This page asks how a nanobody (VHH) might better hold the ACT domain-containing protein from Pseudonocardia sulfidoxydans. Everything here, structures and outcomes alike, is a computed prediction of binding; no assay stands behind it. Residues are numbered sequentially along each chain as shown.

Target sequence: MTALLSDRAAAPAVTYPSHRRVTAYVAGGLDGVLRVVTMLRGRRYKVRDLSVEVCDGVVESVVSCTVALTADEAALLVERLRRMPAVVSAEQV
Starting nanobody sequence: QVQLQESGGGLVQAGGSLRLSCAASGSLISKNAITWYRQAPGKQREWVATMNIDGNTAYASSVEGRFTLSRDNAKNTVYLQMNSLKPEDTAVYYCNLFLGGKRYWGQGTQVTVSS

The predicted pose of the binder on its target:
């Protein structure tokens, strides 16, 4: 009877996301911005404080947002952004 | 040390072609997005095209269909093939790499397209 209780070893550690700021520099004006936002929505990132500065032609547009992510998830998001066409660079701030 | 060097610019008649090269130090071409910008006299520098580490490309609408990026990882070089050139393409062309929060620029190569 008591053997069943011994299988209640500690649950795996729970990793909680924290609010992390990510910025992408995007070419292609509004179309580039849309691609980034669409990716964020399509992958269901918990986006807050989304800010966008759309720039035509001479500088990159800037997409910044706060996302509830673990450290590993934030690194993955930055890598995904860097692999998108028209994303010139991305960084966690 | 990050070093970028552009070459291949020159004078060409409208409708002509040029191929620009961006040679980078180390293995930077295969590990980073490489971006071409251009700056015409009296104007701000503008984005032309980007190749990411997977070889995926994006182009400014003004050059799409006329310009093509390619790379040679063994030579650590990115190429910009420019076809159907117009006088509006006249500019200094720069390659750029954004690494570690900093932009690294080449010296630029002049492209002049005469009518």
């Amino acid at each position: 009877m008591t053997a069943l209780l011994s299988d209640r070893a500690a649950a795996p550690a729970v990793t909680y996301p924290s609010h992390r700021r990510v910025t992408a520099y995007v070419a292609g004006g509004l179309d580039g911005v849309l691609r980034v936002v669409t990716m964020l929505r399509g992958r269901r990132y918990k986006v807050r404080d989304l800010s966008v500065e759309v720039c035509d032609g001479v500088v990159e547009s800037v997409v910044s947002c706060t996302v509830a992510l673990t450290a590993d998830e934030a690194a993955l998001l930055v890598e995904r952004l860097r692999r998108m066409p028209a994303v010139v660079s991305a960084e966690q701030v | 040390q990050v070093q970028l060097q552009e070459s291949g610019g020159g004078l060409v008649q409208a409708g002509g072609s040029l191929r620009l090269s961006c040679a980078a130090s180390g293995s930077l071409i295969s590990k980073n997005a490489i971006t071409w910008y251009r700056q015409a006299p009296g104007k701000q520098r503008e984005w032309v095209a980007t190749m990411n580490i997977d070889g995926n490309t994006a182009y400014a609408s003004s050059v799409e269909g006329r310009f093509t990026l390619s790379r040679d990882n063994a030579k650590n070089t990115v190429y910009l093939q420019m076809n159907s050139l117009k006088p509006e393409d006249t500019a200094v062309y720069y390659c750029n790499l954004f690494l570690g929060g900093k932009r690294y620029w080449g010296q630029g190569t002049q492209v002049t397209v005469s009518s």

How does the starting design sit? In the model, all three kinds of contact surface are within reach of the target: framework, second CDR loop and third CDR loop. Framework Tyr37 hydrogen-bonds to target Glu60, Gln44 packs against target Val58, and Trp47 rests on target Ala27. In the second loop, Asn52 hydrogen-bonds to the backbone of target Arg83 and packs on it, Asp54 forms a salt bridge with the same arginine, and Ala58 packs on target Pro85 and Ala86. In the third loop, Phe98 covers target Tyr25 and Ser89, while Arg103 pairs with target Glu60. Each design below is compared with the running best, which is this nanobody at first.

## Design 1: Thr50Phe

How would Thr50Phe, in the second CDR loop, change the binder's engagement with the target?

Result: It is predicted to weaken engagement, so the starting design stays the running best. Thr50 only grazes target Val87 and Val88. With Phe50 the model finds no trustworthy placement. Phe is much larger, and probably crowds a spot where Thr fits lightly.

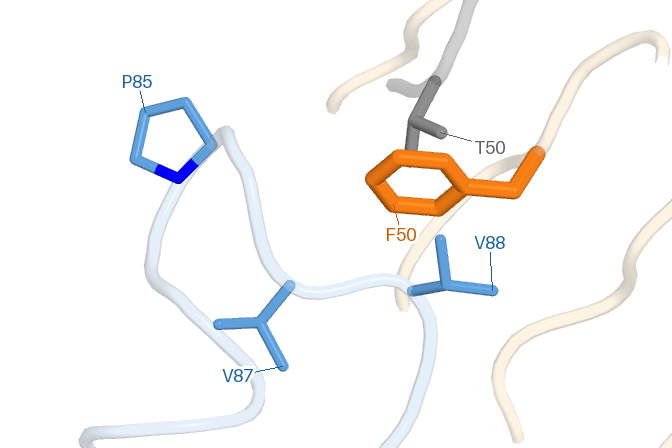
Thr50Phe near target Pro85, Val87 and Val88, with the old side chain gray, the new one orange and the target's residues blue. Throughout, dashed lines are the polar contacts of just the one model drawn; the discussion ignores those that don't recur across predictions.

## Design 2: Arg103Asn

Sort Arg103Asn, in the third CDR loop, into one of three bins: stronger binder, weaker binder, or no change.

Result: Stronger binder, by prediction, and the edit is carried forward. Arg103's salt bridge with target Glu60 gives way to a hydrogen bond from Asn103, and Tyr37 loses its own bond to Glu60. Elsewhere, Asn52 and Asn56 gain hydrogen bonds to the backbone of target Met84 and Arg83, and Phe98 now packs on Val88. Perhaps the smaller, neutral side chain lets the neighboring loops settle better.

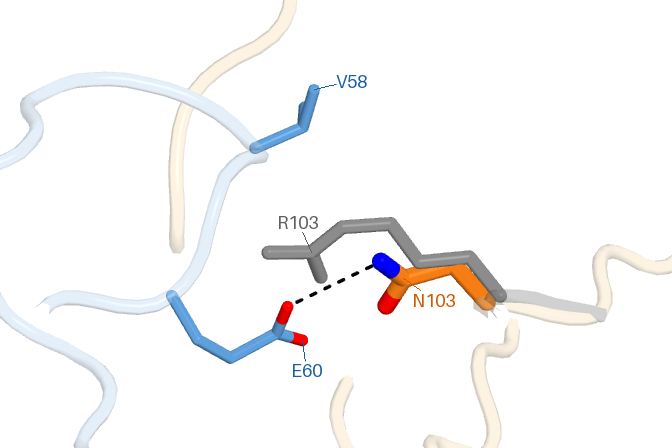
Arg103Asn beside target Val58 and Glu60, with the old binder laid onto the new pose.

## Design 3: Asn52Tyr

Would the Asn52Tyr variant, changed in the second CDR loop, outcompete the running best for the target?

Result: No, plausibly it would lose, and by a wide predicted margin; Asn52 stays. Its side chain hydrogen-bonds to the backbone of target Arg82, Arg83 and Met84. The model cannot place the Tyr52 variant with confidence. The likely trouble is bulk: Tyr is far larger than the compact amide it replaces.

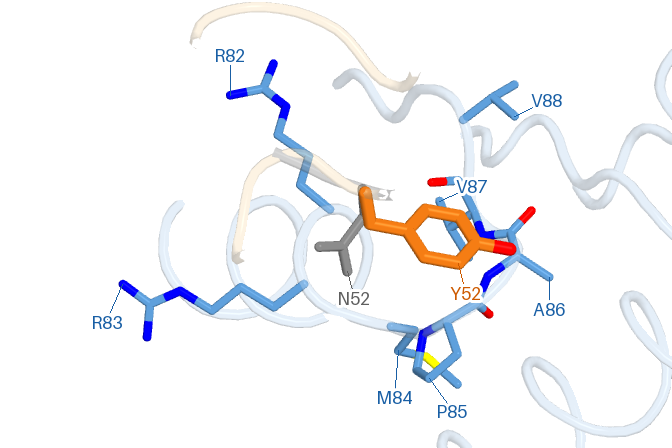
Asn52Tyr, laid onto the earlier design's pose, near target residues Arg82 through Val88.

## Design 4: Ala33Asp, Thr35Ile, Asp54Ser and Phe98Asn

What do Ala33Asp and Thr35Ile in the first CDR loop, Asp54Ser in the second and Phe98Asn in the third do, together, to the binder's affinity for the target?

Result: They are predicted to lower it greatly, and none is kept. Before the edits, Ala33 and Phe98 pack on target Val88, Phe98 also covers Tyr25, Glu60 and Ser89, and Asp54 pairs with Arg83. Afterwards no reliable pose remains. Placing polar Asp and Asn against this largely apolar patch may hurt, but the four edits cannot be told apart.

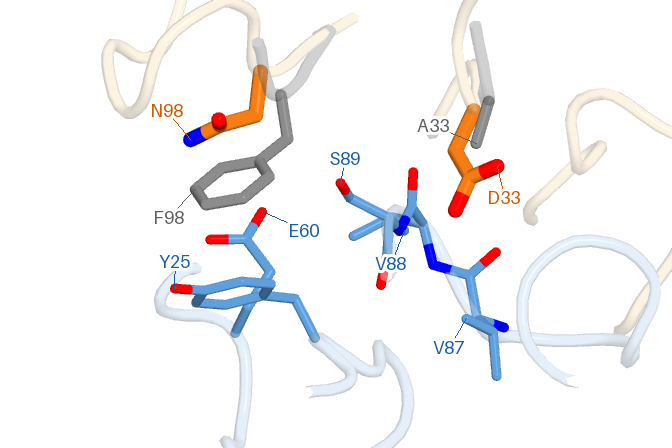
Phe98Asn and Ala33Asp, laid onto the earlier design's pose, near target Tyr25, Glu60, Val87, Val88 and Ser89.

## Design 5: Ala33Pro, Ile53Thr, Asn56Ala and Asn103Arg

How would Ala33Pro in the first CDR loop, Ile53Thr and Asn56Ala in the second, and Asn103Arg in the third change the binder's engagement with the target?

Result: Together they are expected to weaken it severely, so the running best stands. Asn56 had bonded to the backbone of target Arg83, and Ala56 has no polar side chain to do so. Asn103Arg also restores the starting residue. The variant has no dependable pose, so the blame cannot be divided.

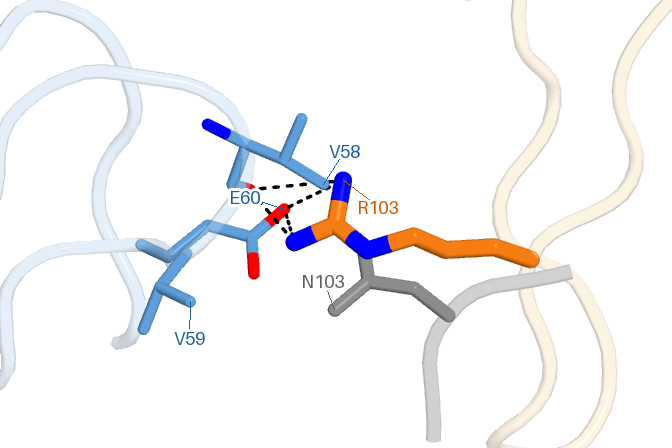
Asn103Arg near target Val58, Val59 and Glu60.

## Design 6: Asp54Val

Sort Asp54Val, in the second CDR loop, into one of three bins: stronger binder, weaker binder, or no change.

Result: Stronger binder, with a large predicted gain, and Val54 is carried forward. The salt bridge between Asp54 and target Arg83 disappears, yet Val54 still packs on that arginine. Framework residues gain too: Arg45 hydrogen-bonds to the backbone of target Val58, and Trp47 packs on Gly57 and forms a backbone-to-backbone hydrogen bond with it. An apolar side chain may suit packing along Arg83 better than a charged one, though that alone hardly explains so large a gain.

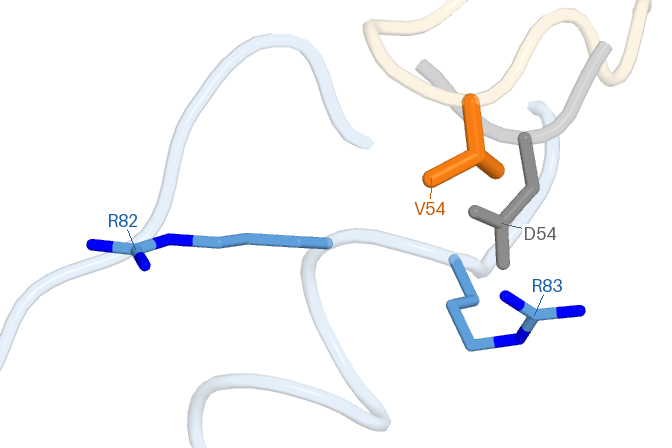
Asp54Val beside target Arg82 and Arg83.

## Design 7: Asn52Leu

Would the Asn52Leu variant, changed in the second CDR loop, outcompete the running best for the target?

Result: No, plausibly it would lose, with a large predicted drop; Asn52 remains. Leu is similar in size to Asn but apolar, so it cannot replace the hydrogen bonds to the backbone of target Arg82, Arg83 and Met84. That loss is the probable reason the model no longer yields a firm pose.

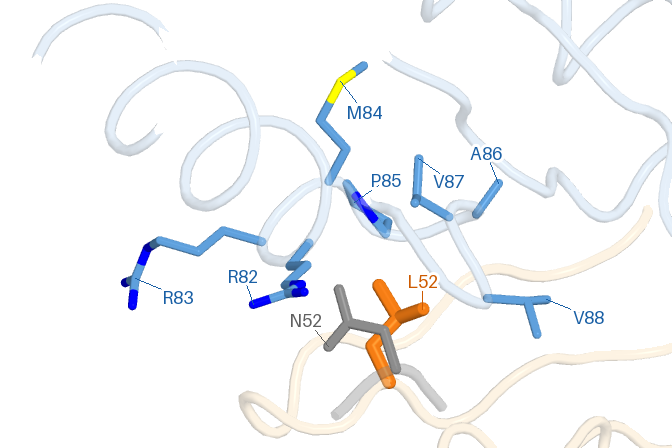
Asn52Leu, laid onto the earlier design's pose, near target residues Arg82 through Val88.

## Design 8: Thr35Pro, Ile53Glu, Asn56Lys and Phe98Trp

What do Thr35Pro in the first CDR loop, Ile53Glu and Asn56Lys in the second, and Phe98Trp in the third do to the binder's affinity for the target?

Result: As a set, they are predicted to lower it greatly, and all four are dropped. Asn56 had bonded to the backbone of target Arg83 and packed on Pro85; Phe98 had covered Tyr25, Glu60, Val88 and Ser89. Lys56 would bring positive charge close to Arg83, a plausible source of repulsion. With no confident pose, the share of each edit stays unknown.

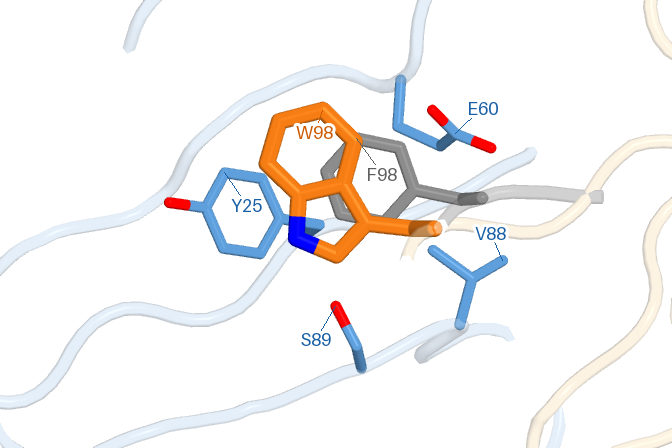
Phe98Trp near target Tyr25, Glu60, Val88 and Ser89.

## Design 9: Asn52Glu

How would Asn52Glu, in the second CDR loop, change the binder's engagement with the target?

Result: It is predicted to weaken engagement sharply, and Asn52 stays. Glu is polar, and its negative charge might seem welcome near target Arg82 and Arg83. Yet the model gives no firm placement. Glu is longer than Asn and lacks its neutral amide, so it probably cannot reproduce the same set of backbone hydrogen bonds.

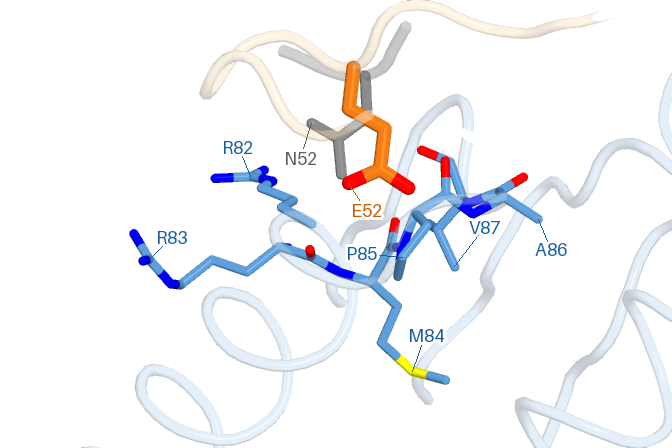
Asn52Glu, laid onto the earlier design's pose, near target residues Arg82 through Val87.

## Design 10: Phe98Val

Sort Phe98Val, in the third CDR loop, into one of three bins: stronger binder, weaker binder, or no change.

Result: Weaker binder, by a large predicted margin, so Phe98 is retained. Val98 still packs on the same four target residues, Tyr25, Glu60, Val88 and Ser89, while framework Trp105 loses its packing on Val59. Val is smaller and not aromatic, so it likely fills this patch less fully.

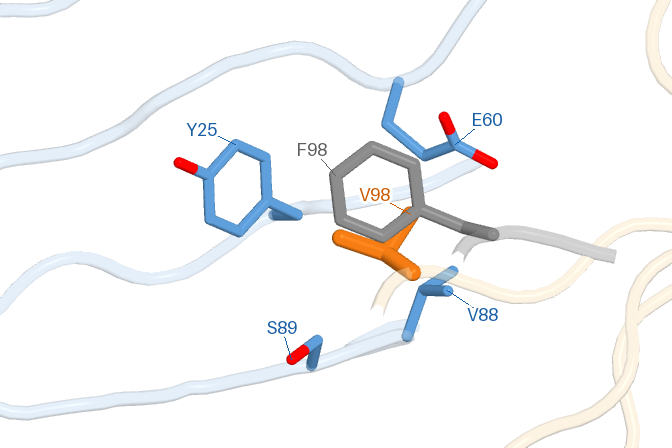
Phe98Val against target Tyr25, Glu60, Val88 and Ser89.

## Design 11: Asn103Lys

Would the Asn103Lys variant, changed in the third CDR loop, outcompete the running best for the target?

Result: No, plausibly it would lose, and Asn103 is kept. On paper Lys103 gains: a salt bridge with target Glu60 and a hydrogen bond to the backbone of Val58. But Arg45 loses its bond to that same backbone, Trp47 loses its backbone bond with Gly57, and Tyr37 no longer packs on Val59. The longer side chain may disturb the framework's fit.

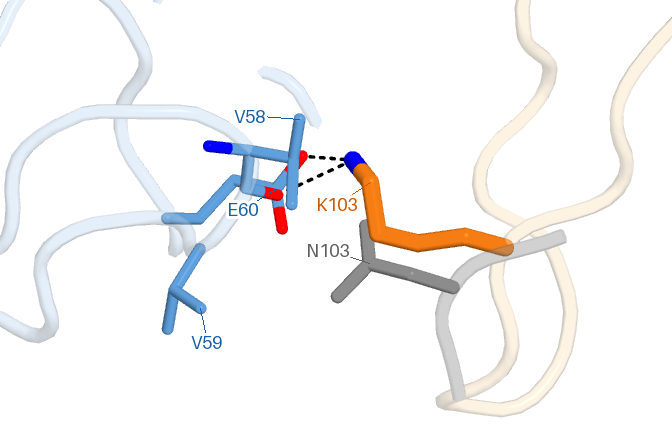
Asn103Lys near target Val58, Val59 and Glu60.

## Design 12: Thr35Leu, Thr50Tyr, Ile53Ala and Asn103Lys

What do Thr35Leu in the first CDR loop, Thr50Tyr and Ile53Ala in the second, and Asn103Lys in the third do to the binder's affinity for the target?

Result: Combined, they are predicted to lower it greatly, and none is kept. New contacts do appear: Leu35 packs on target Val59 and Val88, and Tyr50 packs on Ala27, Ala86 and Val88 and bonds to the backbone of Pro85 and Ala86. But the whole pose shifts, and Arg45 and Trp47 lose their backbone bonds to Val58 and Gly57. The larger side chains may push the binder out of its seat, though no single edit can be blamed.

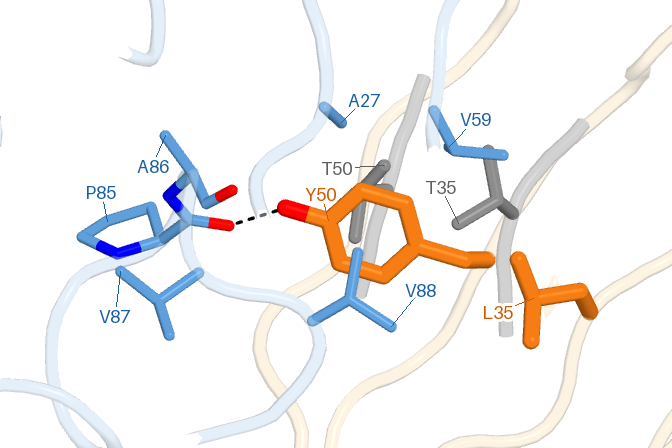
Thr50Tyr and Thr35Leu near target Ala27, Val59, Pro85, Ala86, Val87 and Val88.

## Design 13: Leu28Asn, Ile29Val, Ile53Thr and Gly101Arg

How would Leu28Asn and Ile29Val in the first CDR loop, Ile53Thr in the second and Gly101Arg in the third change the binder's engagement with the target?

Result: Together they are predicted to strengthen it, and all four are carried forward. The clearest new contact is a salt bridge between Arg101 and target Glu91, where Gly101 touched nothing; opposite charges make it a reasonable candidate for the gain. Asn52 also comes to pack on Pro85. Residues 28 and 29 make no steady contact before or after, and Thr53 only brushes the target. The edits were never separated, so the credit remains shared.

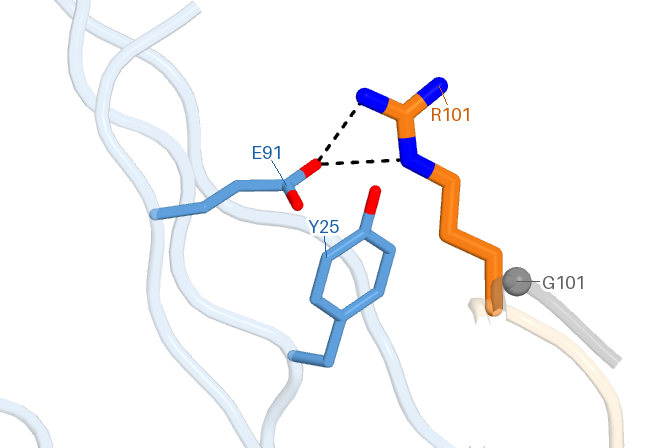
Gly101Arg near target Tyr25 and Glu91.

## Design 14: Asn52Asp

Sort Asn52Asp, in the second CDR loop, into one of three bins: stronger binder, weaker binder, or no change.

Result: Weaker binder, with a large predicted loss; Asn52 stays. Asp is almost the same size as Asn, so bulk is an unlikely culprit. What changes is the neutral amide, replaced by a charged acid, which probably cannot keep the bonds to the backbone of target Arg82, Arg83 and Met84. No confident pose emerges to show what replaces them.

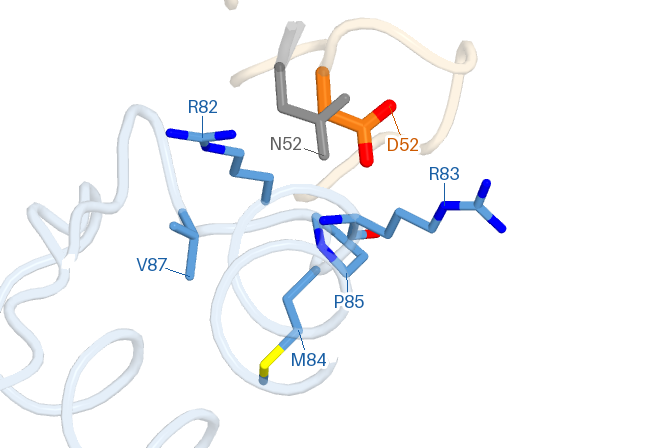
Asn52Asp near target Arg82, Arg83, Met84, Pro85 and Val87.

## Design 15: Ala58Gly

Would the Ala58Gly variant, changed in the second CDR loop, outcompete the running best for the target?

Result: No, plausibly it would lose, and by a wide predicted margin, so Ala58 remains. Ala58 packs on target Pro85 and Ala86; Gly58, with no side chain, only grazes Pro85. Gln44, Arg45 and Trp47 also lose contacts with Val58 and Gly57. The missing methyl group is tiny, but it likely helps seat this edge of the binder.

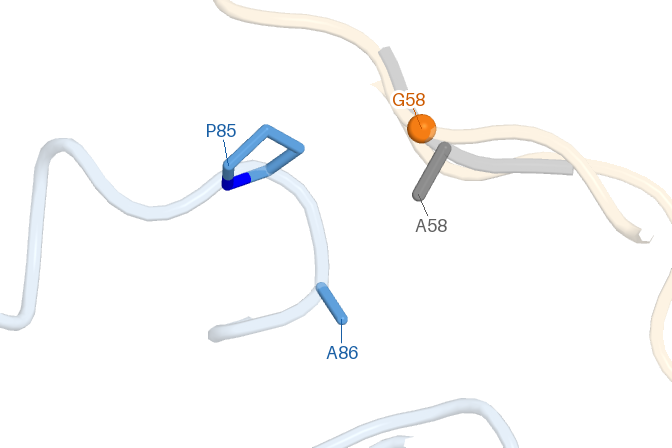
Ala58Gly beside target Pro85 and Ala86.

## Design 16: Asn52Val, Thr53Glu, Asn56Val and Thr57Gly

What do Asn52Val, Thr53Glu, Asn56Val and Thr57Gly, all in the second CDR loop, do to the binder's affinity for the target?

Result: Jointly, they are predicted to lower it greatly, and the running best is unchanged. Val52 and Val56 still pack on target Pro85, but the hydrogen bonds that Asn52 and Asn56 made to the target's backbone are gone. Apolar Val cannot make them, which probably matters, although the edits came as a group.

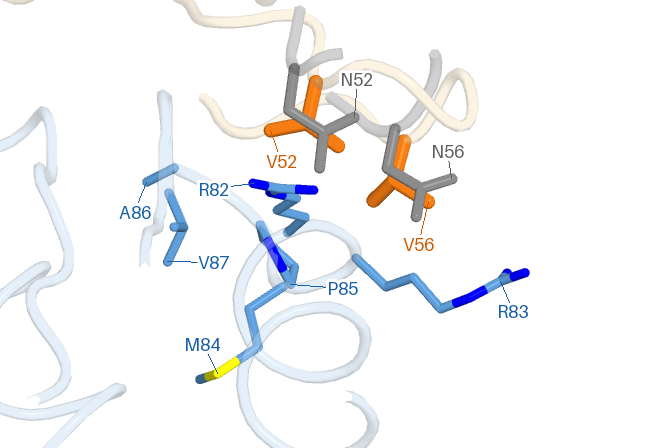
Asn52Val and Asn56Val near target residues Arg82 through Val87.

## Design 17: Phe98Leu

How would Phe98Leu, in the third CDR loop, change the binder's engagement with the target?

Result: It is predicted to weaken engagement strongly, and Phe98 is kept. Leu98 packs only on target Val88, giving up Tyr25, Glu60 and Ser89. Tyr37, Gln44 and Arg45 lose contacts with Val58 and Val59 as well. Leu is apolar but lacks the broad, flat ring, which likely matters here.

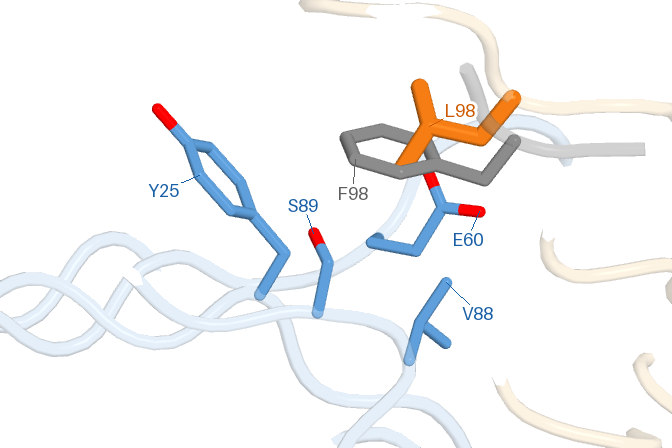
Phe98Leu near target Tyr25, Glu60, Val88 and Ser89.

## Design 18: Asn103Gln

Sort Asn103Gln, in the third CDR loop, into one of three bins: stronger binder, weaker binder, or no change.

Result: Weaker binder, by a large predicted margin, so Asn103 stays. Gln103 keeps the hydrogen bond to target Glu60 and adds one to the backbone of Val58. Meanwhile Gln44 stops packing on Val58, Arg45 loses its backbone bond there, and Tyr37 leaves Val59. Gln has the same amide on a longer side chain, so the extra length is the likely problem.

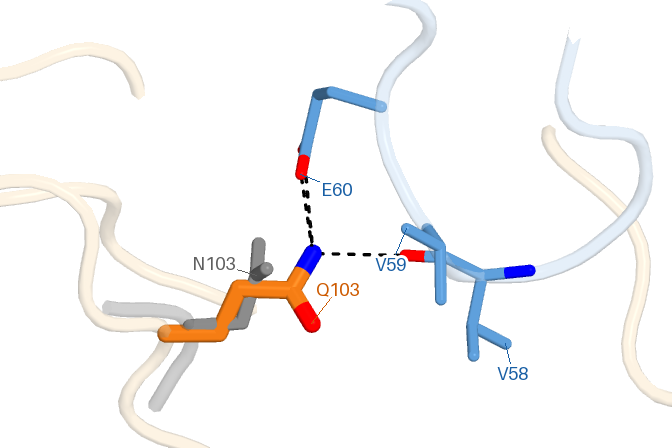
Asn103Gln near target Val58, Val59 and Glu60.

## Design 19: Asn52Lys, Phe98Ile, Arg101Phe and Asn103Thr

Would a variant with Asn52Lys in the second CDR loop and Phe98Ile, Arg101Phe and Asn103Thr in the third outcompete the running best for the target?

Result: No, plausibly it would lose badly, and none of the edits is kept. They replace the residues that bond to the backbone of target Arg82, Arg83 and Met84, cover Tyr25 and Val88, pair with Glu91 and bond to Glu60. Phe101, being uncharged, cannot form the salt bridge with Glu91. The model offers no firm pose, so the damage cannot be assigned.

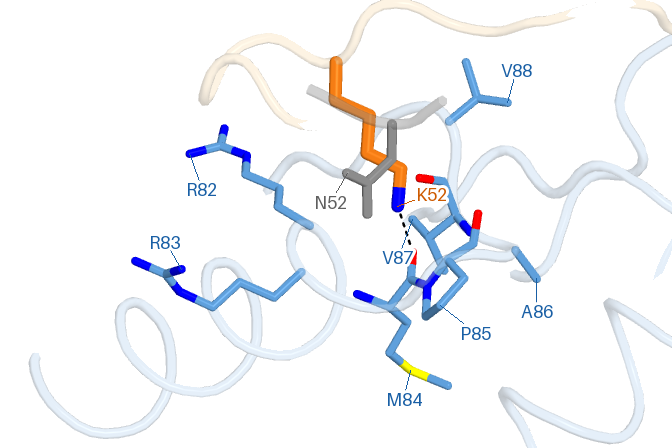
Asn52Lys near target residues Arg82 through Val88.

## Which design leads at the end?

The overall best is the design 13 variant. Relative to the start it carries Arg103Asn, Asp54Val, Leu28Asn, Ile29Val, Ile53Thr and Gly101Arg, and its predicted improvement is large.

Final nanobody sequence: QVQLQESGGGLVQAGGSLRLSCAASGSNVSKNAITWYRQAPGKQREWVATMNTVGNTAYASSVEGRFTLSRDNAKNTVYLQMNSLKPEDTAVYYCNLFLGRKNYWGQGTQVTVSS

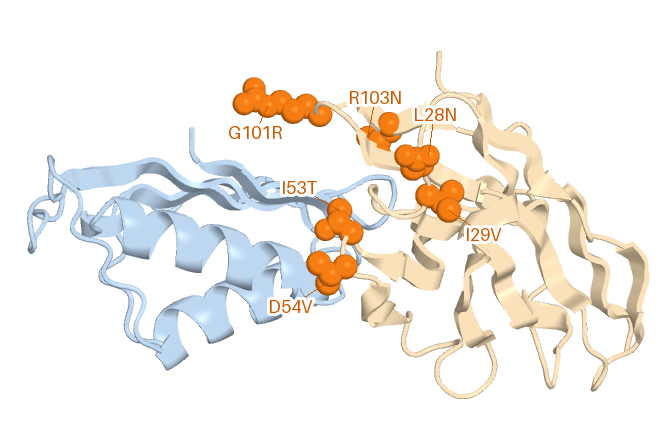
The whole final complex, with the target pale blue, the binder pale orange, and the side chains that differ from the start as orange spheres.

## What does this target want from a binder?

The predictions favor a neutral, compact amide at position 52, facing the backbone of target Arg82, Arg83 and Met84. Tyr, Leu, Glu and Asp each fail there alone, so neither size, polarity nor charge by itself is a substitute. Asn56 appears to help in the same way, though it was only ever changed alongside other residues.

They favor an aromatic Phe at 98, over target Tyr25, Glu60, Val88 and Ser89. Val and Leu both fall well short; Trp was tried only in a group, so it remains unsettled. At 58, the small methyl of Ala is preferred to Gly against Pro85 and Ala86.

At 103, near Glu60, short Asn does better than Arg, Lys or Gln, even where the longer side chains gain contacts of their own. At 54, apolar Val beats Asp against Arg83. Arg at 101, facing Glu91, looks useful but arrived with three other edits.

What is best avoided? Bulk at 50, longer side chains at 103, and any trade that gains one local contact while loosening the framework's hold, through Tyr37, Gln44, Arg45 and Trp47, on the target's loop from Gly57 to Val59.